A surface that mixes nonpolar side chains with charged and hydroxyl-bearing ones poses a problem for any binder: covering it displaces water, and the polar groups that lose water need new partners. This site, on a PTS EIIA type-2 domain-containing protein from Actinomycetes, is such a surface, formed mostly by helices and loops.

Target sequence: MKLIDLYNPRMVRVGLPGQTKAEVFRSMATLFVETGKVTDLERFVEDLQTRERSISTGVGRGLAIPHGKSEAVSTATYAIATLRDPFLWDEDDEETTKLVVMLGVPANEPATTHLRLLSEFATALMDDEFRAELINAEDEADIRSALASKGE

The starting design is a helical minibinder of 80 residues: SAARDLYQKALARIKAFLDKYPDDSHLDELQEVLDDGKDDLQDFVDENEDDDSEDSKKEKKMARKFMDQLEDVKQESKNQ

The predicted pose of the binder on its target:
Amino acid sequence: MKLIDLYNPRMVRVGLPGQTKAEVFRSMATLFVETGKVTDLERFVEDLQTRERSISTGVGRGLAIPHGKSEAVSTATYAIATLRDPFLWDEDDEETTKLVVMLGVPANEPATTHLRLLSEFATALMDDEFRAELINAEDEADIRSALASKGE
Amino acid sequence: SAARDLYQKALARIKAFLDKYPDDSHLDELQEVLDDGKDDLQDFVDENEDDDSEDSKKEKKMARKFMDQLEDVKQESKNQ
Repeated sequence: MKLIDLYNPRMVRVGLPGQTKAEVFRSMATLFVETGKVTDLERFVEDLQTRERSISTGVGRGLAIPHGKSEAVSTATYAIATLRDPFLWDEDDEETTKLVVMLGVPANEPATTHLRLLSEFATALMDDEFRAELINAEDEADIRSALASKGE
Repeated sequence: SAARDLYQKALARIKAFLDKYPDDSHLDELQEVLDDGKDDLQDFVDENEDDDSEDSKKEKKMARKFMDQLEDVKQESKNQ
């Protein structure tokens, strides 16, 4: 599976405003609604928040990968945002989060669908150069180019 | 970073497993792959338990976050 194959330019925000997880979750989840991937904004936001409260999705090095299965999600997909105002994802973090990749997976999909999407992104984002390309992107086209190059 | 290398190794093994077995028919074996990755990270934490340098503290914290992420994946695979 190539990440670029699920790419949607309307699911990308460079310089997303907001300084809390709650603001970021709502703003990015709205992208899922606007593109028809989520049918119930409030349900999706609550599912993401519940999942985040269970185990934080911050992974260090300026990155968080909020994710969740939700009955509100119609198609497995992702959104990417760089944060205009980076903030500490967890209170005891040493680095602010600058890049957020949000994953949405329908509740009725096989477990392997979620795990494949998560493992593809987590593996790619461990590459320091790739992560820097996303963080330093000036617009959506830069995000698209980086994802296309990572896939080959 | 040692913690990031171990996590990347775990993710690569998960990805390779899912490329070979893309459906839910081998979830028990996937649990073993996840457990192996968590064990490697736990071993790293244990081997560096007495190192109180700031770099080591950051690495151990990162390793614990990665272990939590793998445990979360493991719990989600059981719910199918």

None of these binders has been made or assayed, so all structures and outcomes are computed predictions. The binder meets the target mainly through helix 1, the loop after it, and helix 3. Each design makes one substitution in the baseline, the best design up to that point, and is compared with it.

The first design changes Leu11 to Lys in binder helix 1, where the leucine rests against the target's Ala122. The model reports impaired binding, and the starting design remains the baseline. No reliable bound arrangement emerges for the variant, so its contacts cannot be described. A plausible reading is that a charge is costly where a nonpolar side chain used to meet the target.

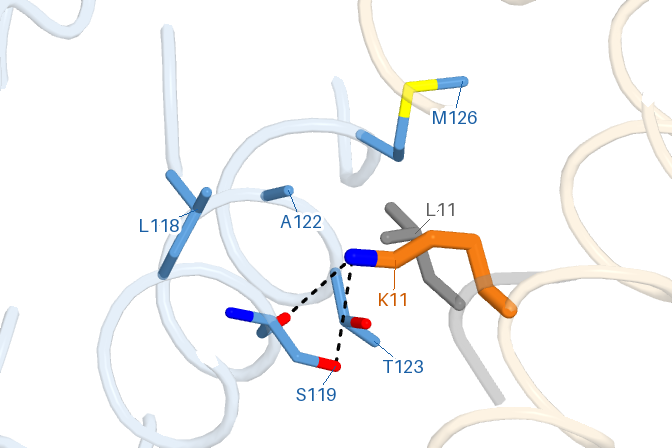
Leu11 to Lys, with the old side chain in gray, the new one in orange, and target residues Leu118, Ser119, Ala122, Thr123 and Met126 in blue. Each close-up shows one of several predicted models, with close polar atoms joined by dashes; the discussion ignores those that don't recur across predictions.

Asp24 to Val alters the loop after helix 1, where the aspartate touches target Pro110 and hydrogen bonds to Thr112 and the backbone of Ala111 and Thr112. Predicted binding holds about steady, and the baseline is unchanged. Valine keeps the Pro110 contact but gives up the hydrogen bonds, which suggests that they offer little net advantage over bonds to water.

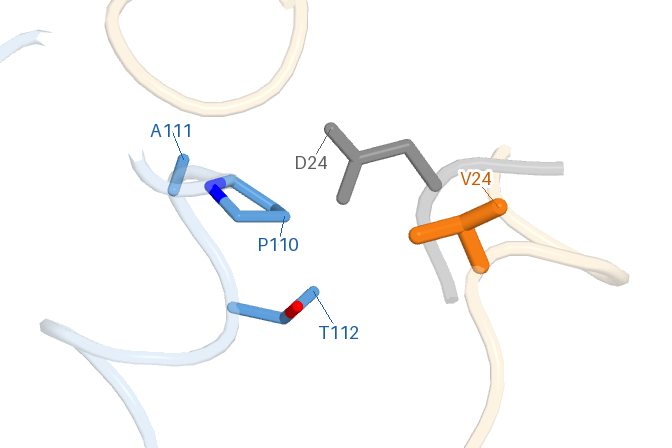
Asp24 to Val beside target Pro110, Ala111 and Thr112.

Gln8 to Phe replaces a helix 1 residue that lies against target Met126. The substitution yields a far tighter predicted binder and becomes the baseline. The ring retains Met126 and also reaches target Val59 and Ala122, probably covering a nonpolar patch that suits glutamine poorly. Farther along the binder, Tyr21 and Pro22 gain backbone hydrogen bonds to target Arg116, and Asp24 shifts its packing from target Pro110 to Thr112.

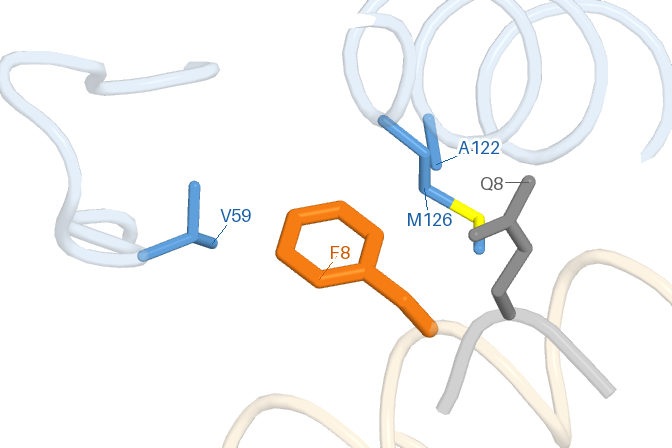
Gln8 to Phe with target Val59, Ala122 and Met126.

In this baseline, binder Asp24 sits against target Thr112 and hydrogen bonds to it and to the Ala111 backbone. The Asp24 to Tyr variant is predicted to bind worse and is dropped. Tyrosine still touches Thr112 but forms neither bond. Binder Leu18 also loses Thr112, and the backbone bonds from Tyr21 and Pro22 to target Arg116 disappear. Since valine is tolerated without hydrogen bonds, albeit in the earlier baseline, the likelier cause is a bulky ring displacing the loop.

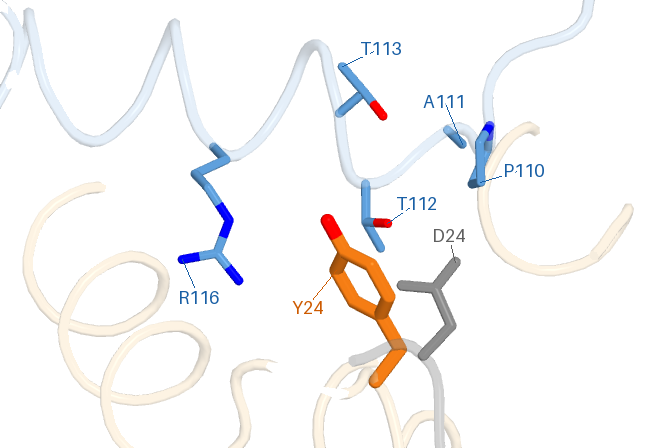
Asp24 to Tyr near target Pro110, Ala111, Thr112, Thr113 and Arg116.

Ile14 to Leu moves a side-chain branch in helix 1, where the isoleucine contacts target Leu115. The calculation gives impaired binding, so isoleucine stays. Leucine meets target Ser119 instead, and binder Leu34 also loses Leu115, although binder Tyr7 gains target Val59. Exchanging a nonpolar partner for a polar one may account for the cost.

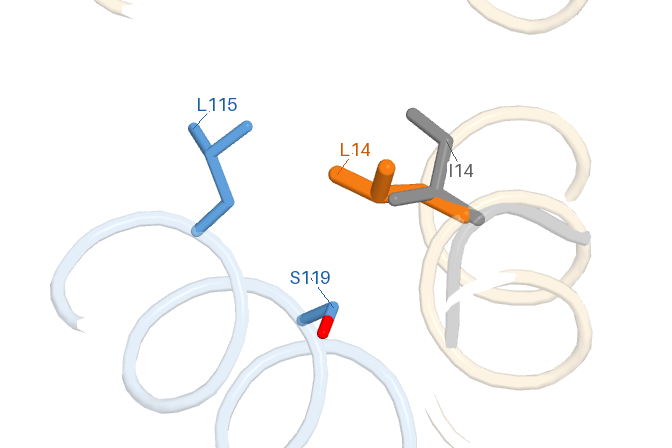
Ile14 to Leu with target Leu115 and Ser119.

Leu18 to Tyr enlarges a helix 1 residue that nestles among target Thr112, Leu115 and Arg116 and bonds to Arg116 through its backbone. Computed binding is lower, and leucine is retained. Tyrosine has the same neighbors but lacks that backbone bond, while binder Tyr21 loses its own bond to Arg116 and Asp24 loses some of its hold on target Ala111 and Thr112. The ring seems too large to leave the adjoining loop seated.

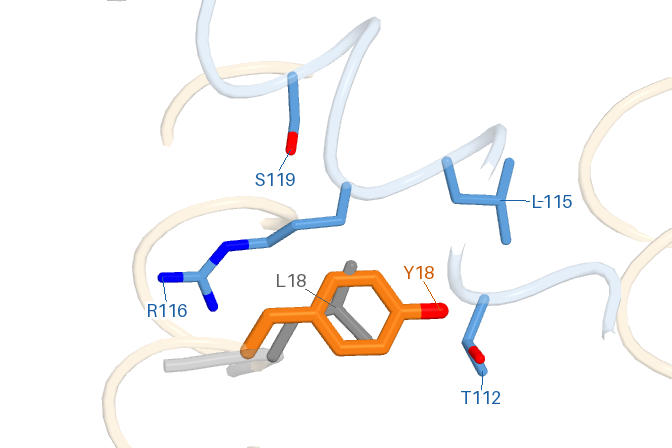
Leu18 to Tyr among target Thr112, Leu115, Arg116 and Ser119.

Tyr7 to Ile changes a helix 1 residue that only grazes target Val59 and Leu118. Applied to the baseline, it yields a looser binder in the model and is set aside. Isoleucine makes no consistent target contact, and the losses elsewhere include binder Arg4 against target Gly60. The tyrosine may help position the helix, though its light contacts do not fully explain the result.

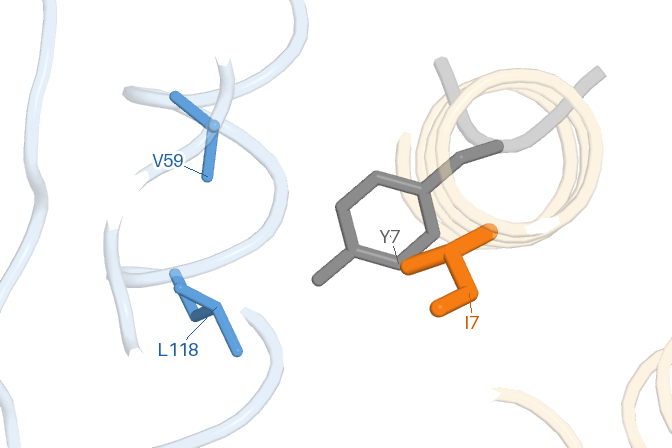
Tyr7 to Ile near target Val59 and Leu118.

Phe8 to Leu puts a smaller nonpolar side chain where the binder's ring spans target Val59, Ala122 and Met126. This variant is expected to bind worse, and phenylalanine stays. Leucine reaches only Met126, just as glutamine does. Nonpolar character alone therefore appears insufficient without the size and shape to bridge the patch.

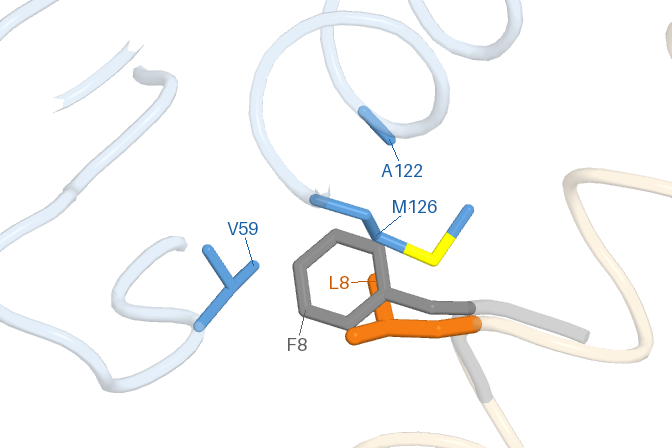
Phe8 to Leu with target Val59, Ala122 and Met126.

Lys15 to Tyr replaces a helix 1 lysine that runs along target Ser119, Glu120 and Thr123 and forms a salt bridge with Glu120. The model returns severely impaired binding, and the baseline stands. Tyrosine touches the same residues but cannot pair charges with the glutamate, and binder Arg4 shifts from target Arg61 toward Val59 and Asp93. The lost salt bridge is a likely cause, perhaps compounded by the difficulty of fitting a rigid ring.

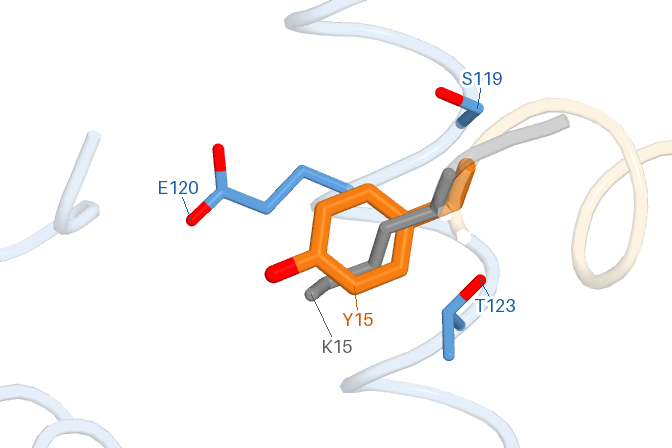
Lys15 to Tyr facing target Ser119, Glu120 and Thr123.

Asn79 to Thr falls at the end of helix 3, where the asparagine brushes target Ala111. Modelled binding is essentially steady, and the substitution is not carried forward. Threonine makes only a glancing contact with target Lys69, consistent with a peripheral position where neither side chain contributes much.

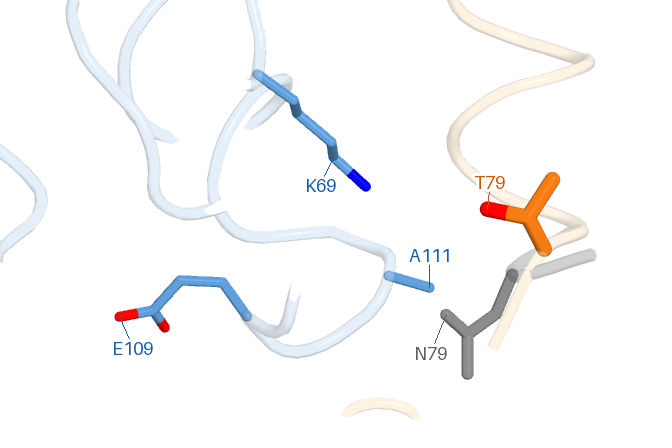
Asn79 to Thr near target Lys69, Glu109 and Ala111.

Lys15 to Gln places a flexible, neutral side chain where the binder's lysine pairs with target Glu120. The result is a looser predicted binder, so lysine remains. Glutamine preserves the packing along target Ser119, Glu120 and Thr123 and even hydrogen bonds to Glu120. Read alongside the tyrosine design, this suggests that neither packing nor a neutral hydrogen bond replaces the positive charge.

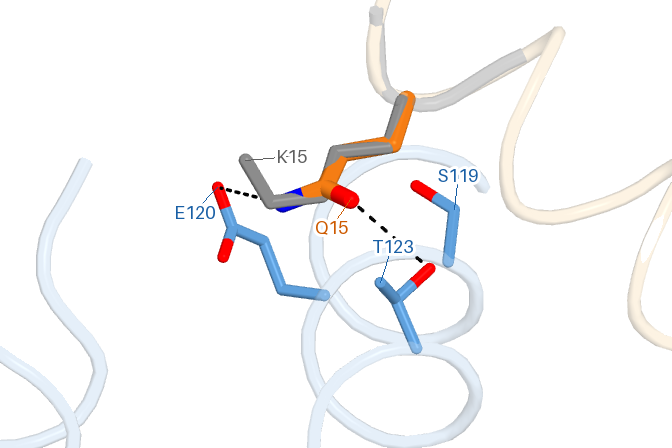
Lys15 to Gln facing target Ser119, Glu120 and Thr123.

Ser77 to Val changes a helix 3 residue in faint contact with target Ala111. The variant is predicted to bind better and is kept as the baseline. Valine's contact with Ala111 is equally faint, but binder Gln80 gains a hydrogen bond to the Ala111 backbone as Asp24 loses its own. Contacts from binder Leu34 to target Leu115 and binder Glu76 to target Lys69 also lapse. Valine may settle the end of the helix, but the contacts offer no clear explanation.

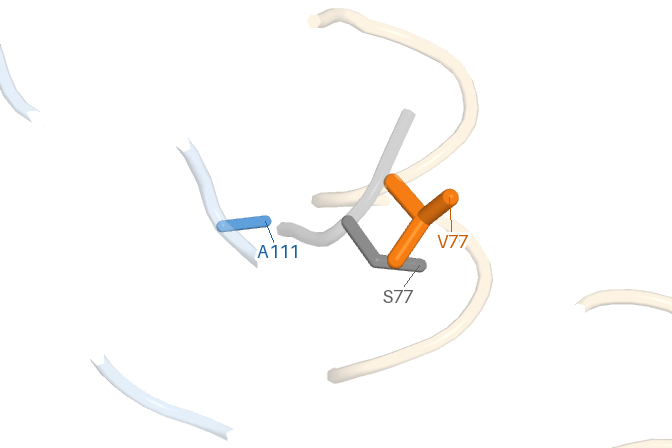
Ser77 to Val beside target Ala111.

Asp68 to Arg reverses a charge on helix 3, where the aspartate leans on target Ile55. The model shows binding about unaltered, and aspartate stays. Arginine keeps Ile55 and adds a hydrogen bond to the backbone of target Ser54. Charge seems to matter little here, and the new bond may only repay the cost of ordering a long side chain.

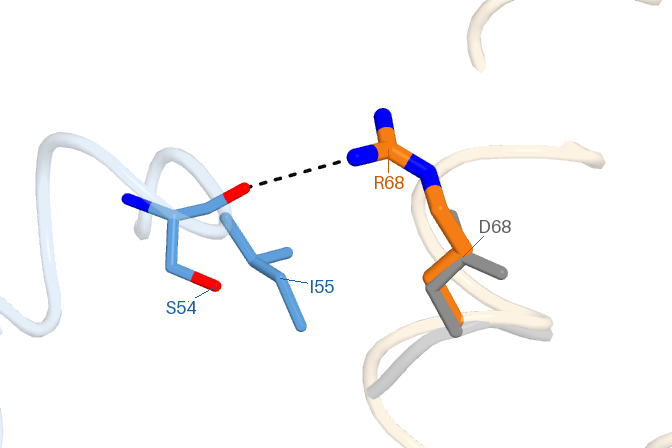
Asp68 to Arg with target Ser54 and Ile55.

Glu76 to Tyr replaces a helix 3 residue that, in this baseline, lightly touches target Lys69, Ala111 and His114. Predicted binding is much lower, and the design is discarded. Tyrosine presses more closely on Lys69 and His114, and binder Asp19 gains a salt bridge to target Arg116. However, binder Tyr21 and Pro22 lose their backbone bonds to Arg116, and Asp24 loses its packing against target Thr112. The ring may shift the binder at the loop's expense, and removing an acid near Lys69 could add to the cost.

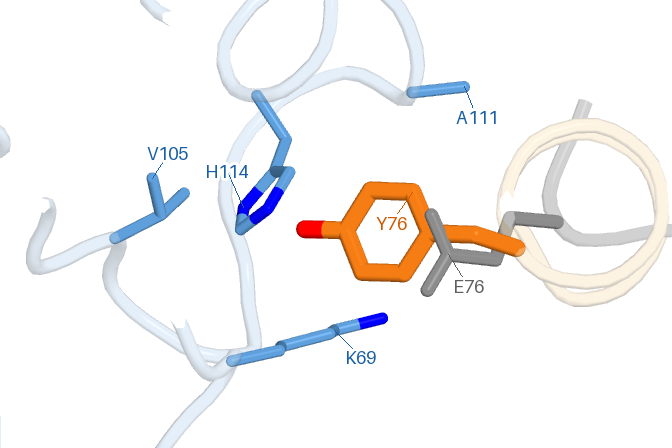
Glu76 to Tyr near target Lys69, Val105, Ala111 and His114.

Lys15 to Thr shortens the binder side chain that lies along target Ser119 and Thr123 and bridges to Glu120. It yields weaker computed binding, leaving the baseline as it is. Threonine hydrogen bonds to Ser119 and Thr123 but no longer reaches Glu120. As with tyrosine and glutamine, the missing salt bridge is the simplest explanation.

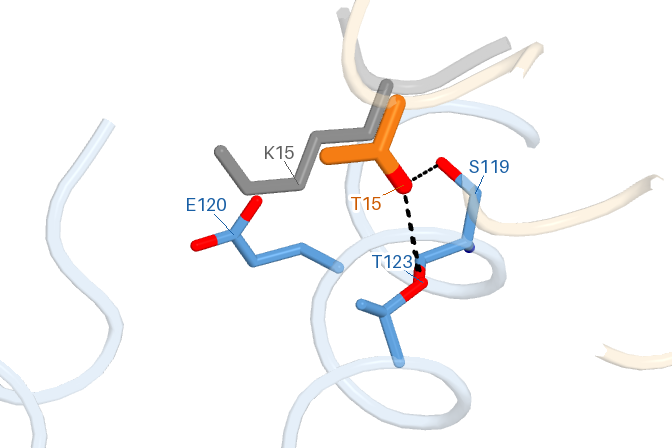
Lys15 to Thr facing target Ser119, Glu120 and Thr123.

Val73 to Tyr enlarges a helix 3 residue that contacts target Leu115. This variant binds better in the model and becomes the baseline. Tyrosine keeps Leu115, extends to target Leu118 and His67, and hydrogen bonds to the histidine. A ring with a polar tip appears to suit this mixed surface well enough to outweigh the loss of Leu115 contacts from binder Ile14 and Leu30, and of the bond from binder Gln69 to the target's Ser56 backbone.

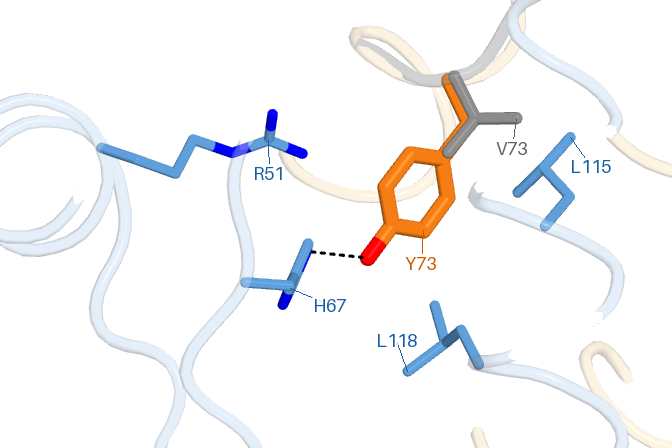
Val73 to Tyr among target Arg51, His67, Leu115 and Leu118.

Asp72 to Leu removes a helix 3 charge that now only skims target Ser54 and Ile55. The prediction is for roughly unchanged binding, so aspartate is retained. Leucine settles against target Arg51 and Ile55, while binder Ile14 loses its contact with target Ser119. The added packing may be too exposed to bring a net benefit.

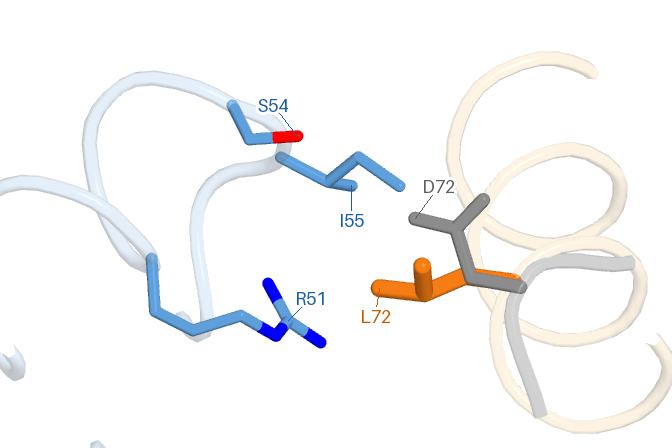
Asp72 to Leu near target Arg51, Ser54 and Ile55.

Asp55 to Thr alters a helix 3 position with no persistent target contact. Expected binding stays about level, and the baseline is unchanged. Threonine does not engage the target either, which probably explains the lack of effect.

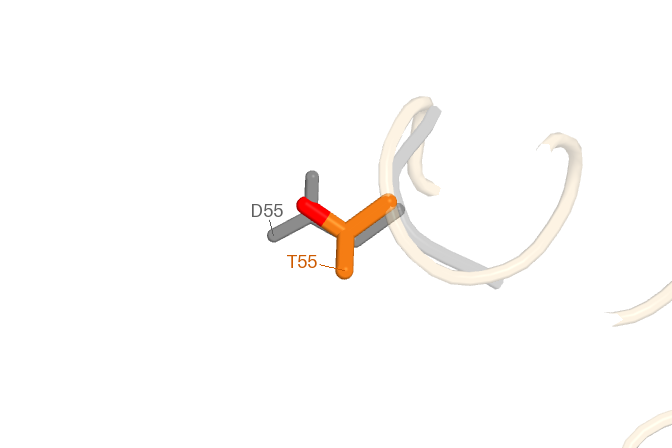
Asp55 to Thr on the binder, with no target residue near enough to be drawn.

The best design overall carries Gln8 to Phe, Ser77 to Val and Val73 to Tyr. It is predicted to bind far better than the starting design, and its interface is modelled with confidence.

Final sequence: SAARDLYFKALARIKAFLDKYPDDSHLDELQEVLDDGKDDLQDFVDENEDDDSEDSKKEKKMARKFMDQLEDYKQEVKNQ

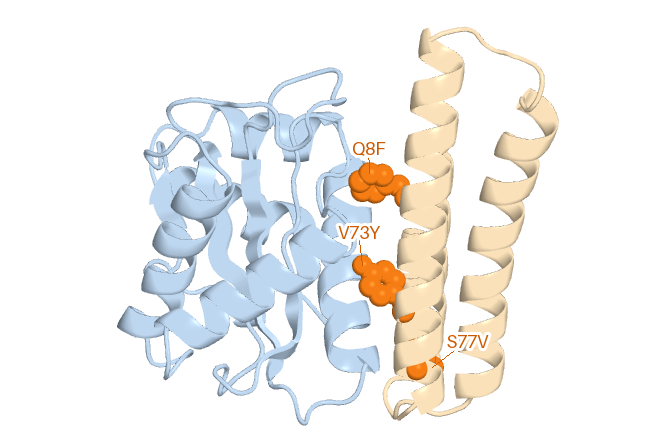
The final complex, with the target in pale blue, the binder in pale orange, and the side chains that differ from the start as orange spheres.

The predictions favor a binder that covers this target's nonpolar patches with well-placed aromatic rings. Binder position 8 brings the largest gain, with phenylalanine lying across target Val59 and Met126 where glutamine and leucine fall short. Position 73 favors tyrosine, which covers target Leu115 and Leu118 while hydrogen bonding to His67. Along helix 1, the preferred aliphatic residues are Leu11 against target Leu118 and Ala122, Ile14 over its isomer leucine, and Leu18 against target Thr112, Leu115 and Arg116. Valine is favored over serine at binder position 77, for reasons that remain uncertain.

Among the polar contacts, the clearest predicted preference is for a positive charge at binder position 15, opposite target Glu120, since every neutral replacement tried does worse than lysine. The models also favor keeping the backbone of binder Tyr21 and Pro22 within reach of target Arg116, and retaining Glu76, which pairs with target Arg51 in the final complex. The changes to avoid are lysine at binder position 11, isoleucine in place of Tyr7, and tyrosine at 18, 24 or 76, each of those rings being accompanied by lost contacts in the loop after helix 1. The substitutions tried at binder positions 55, 68, 72 and 79 leave predicted binding about the same, even where they add a contact.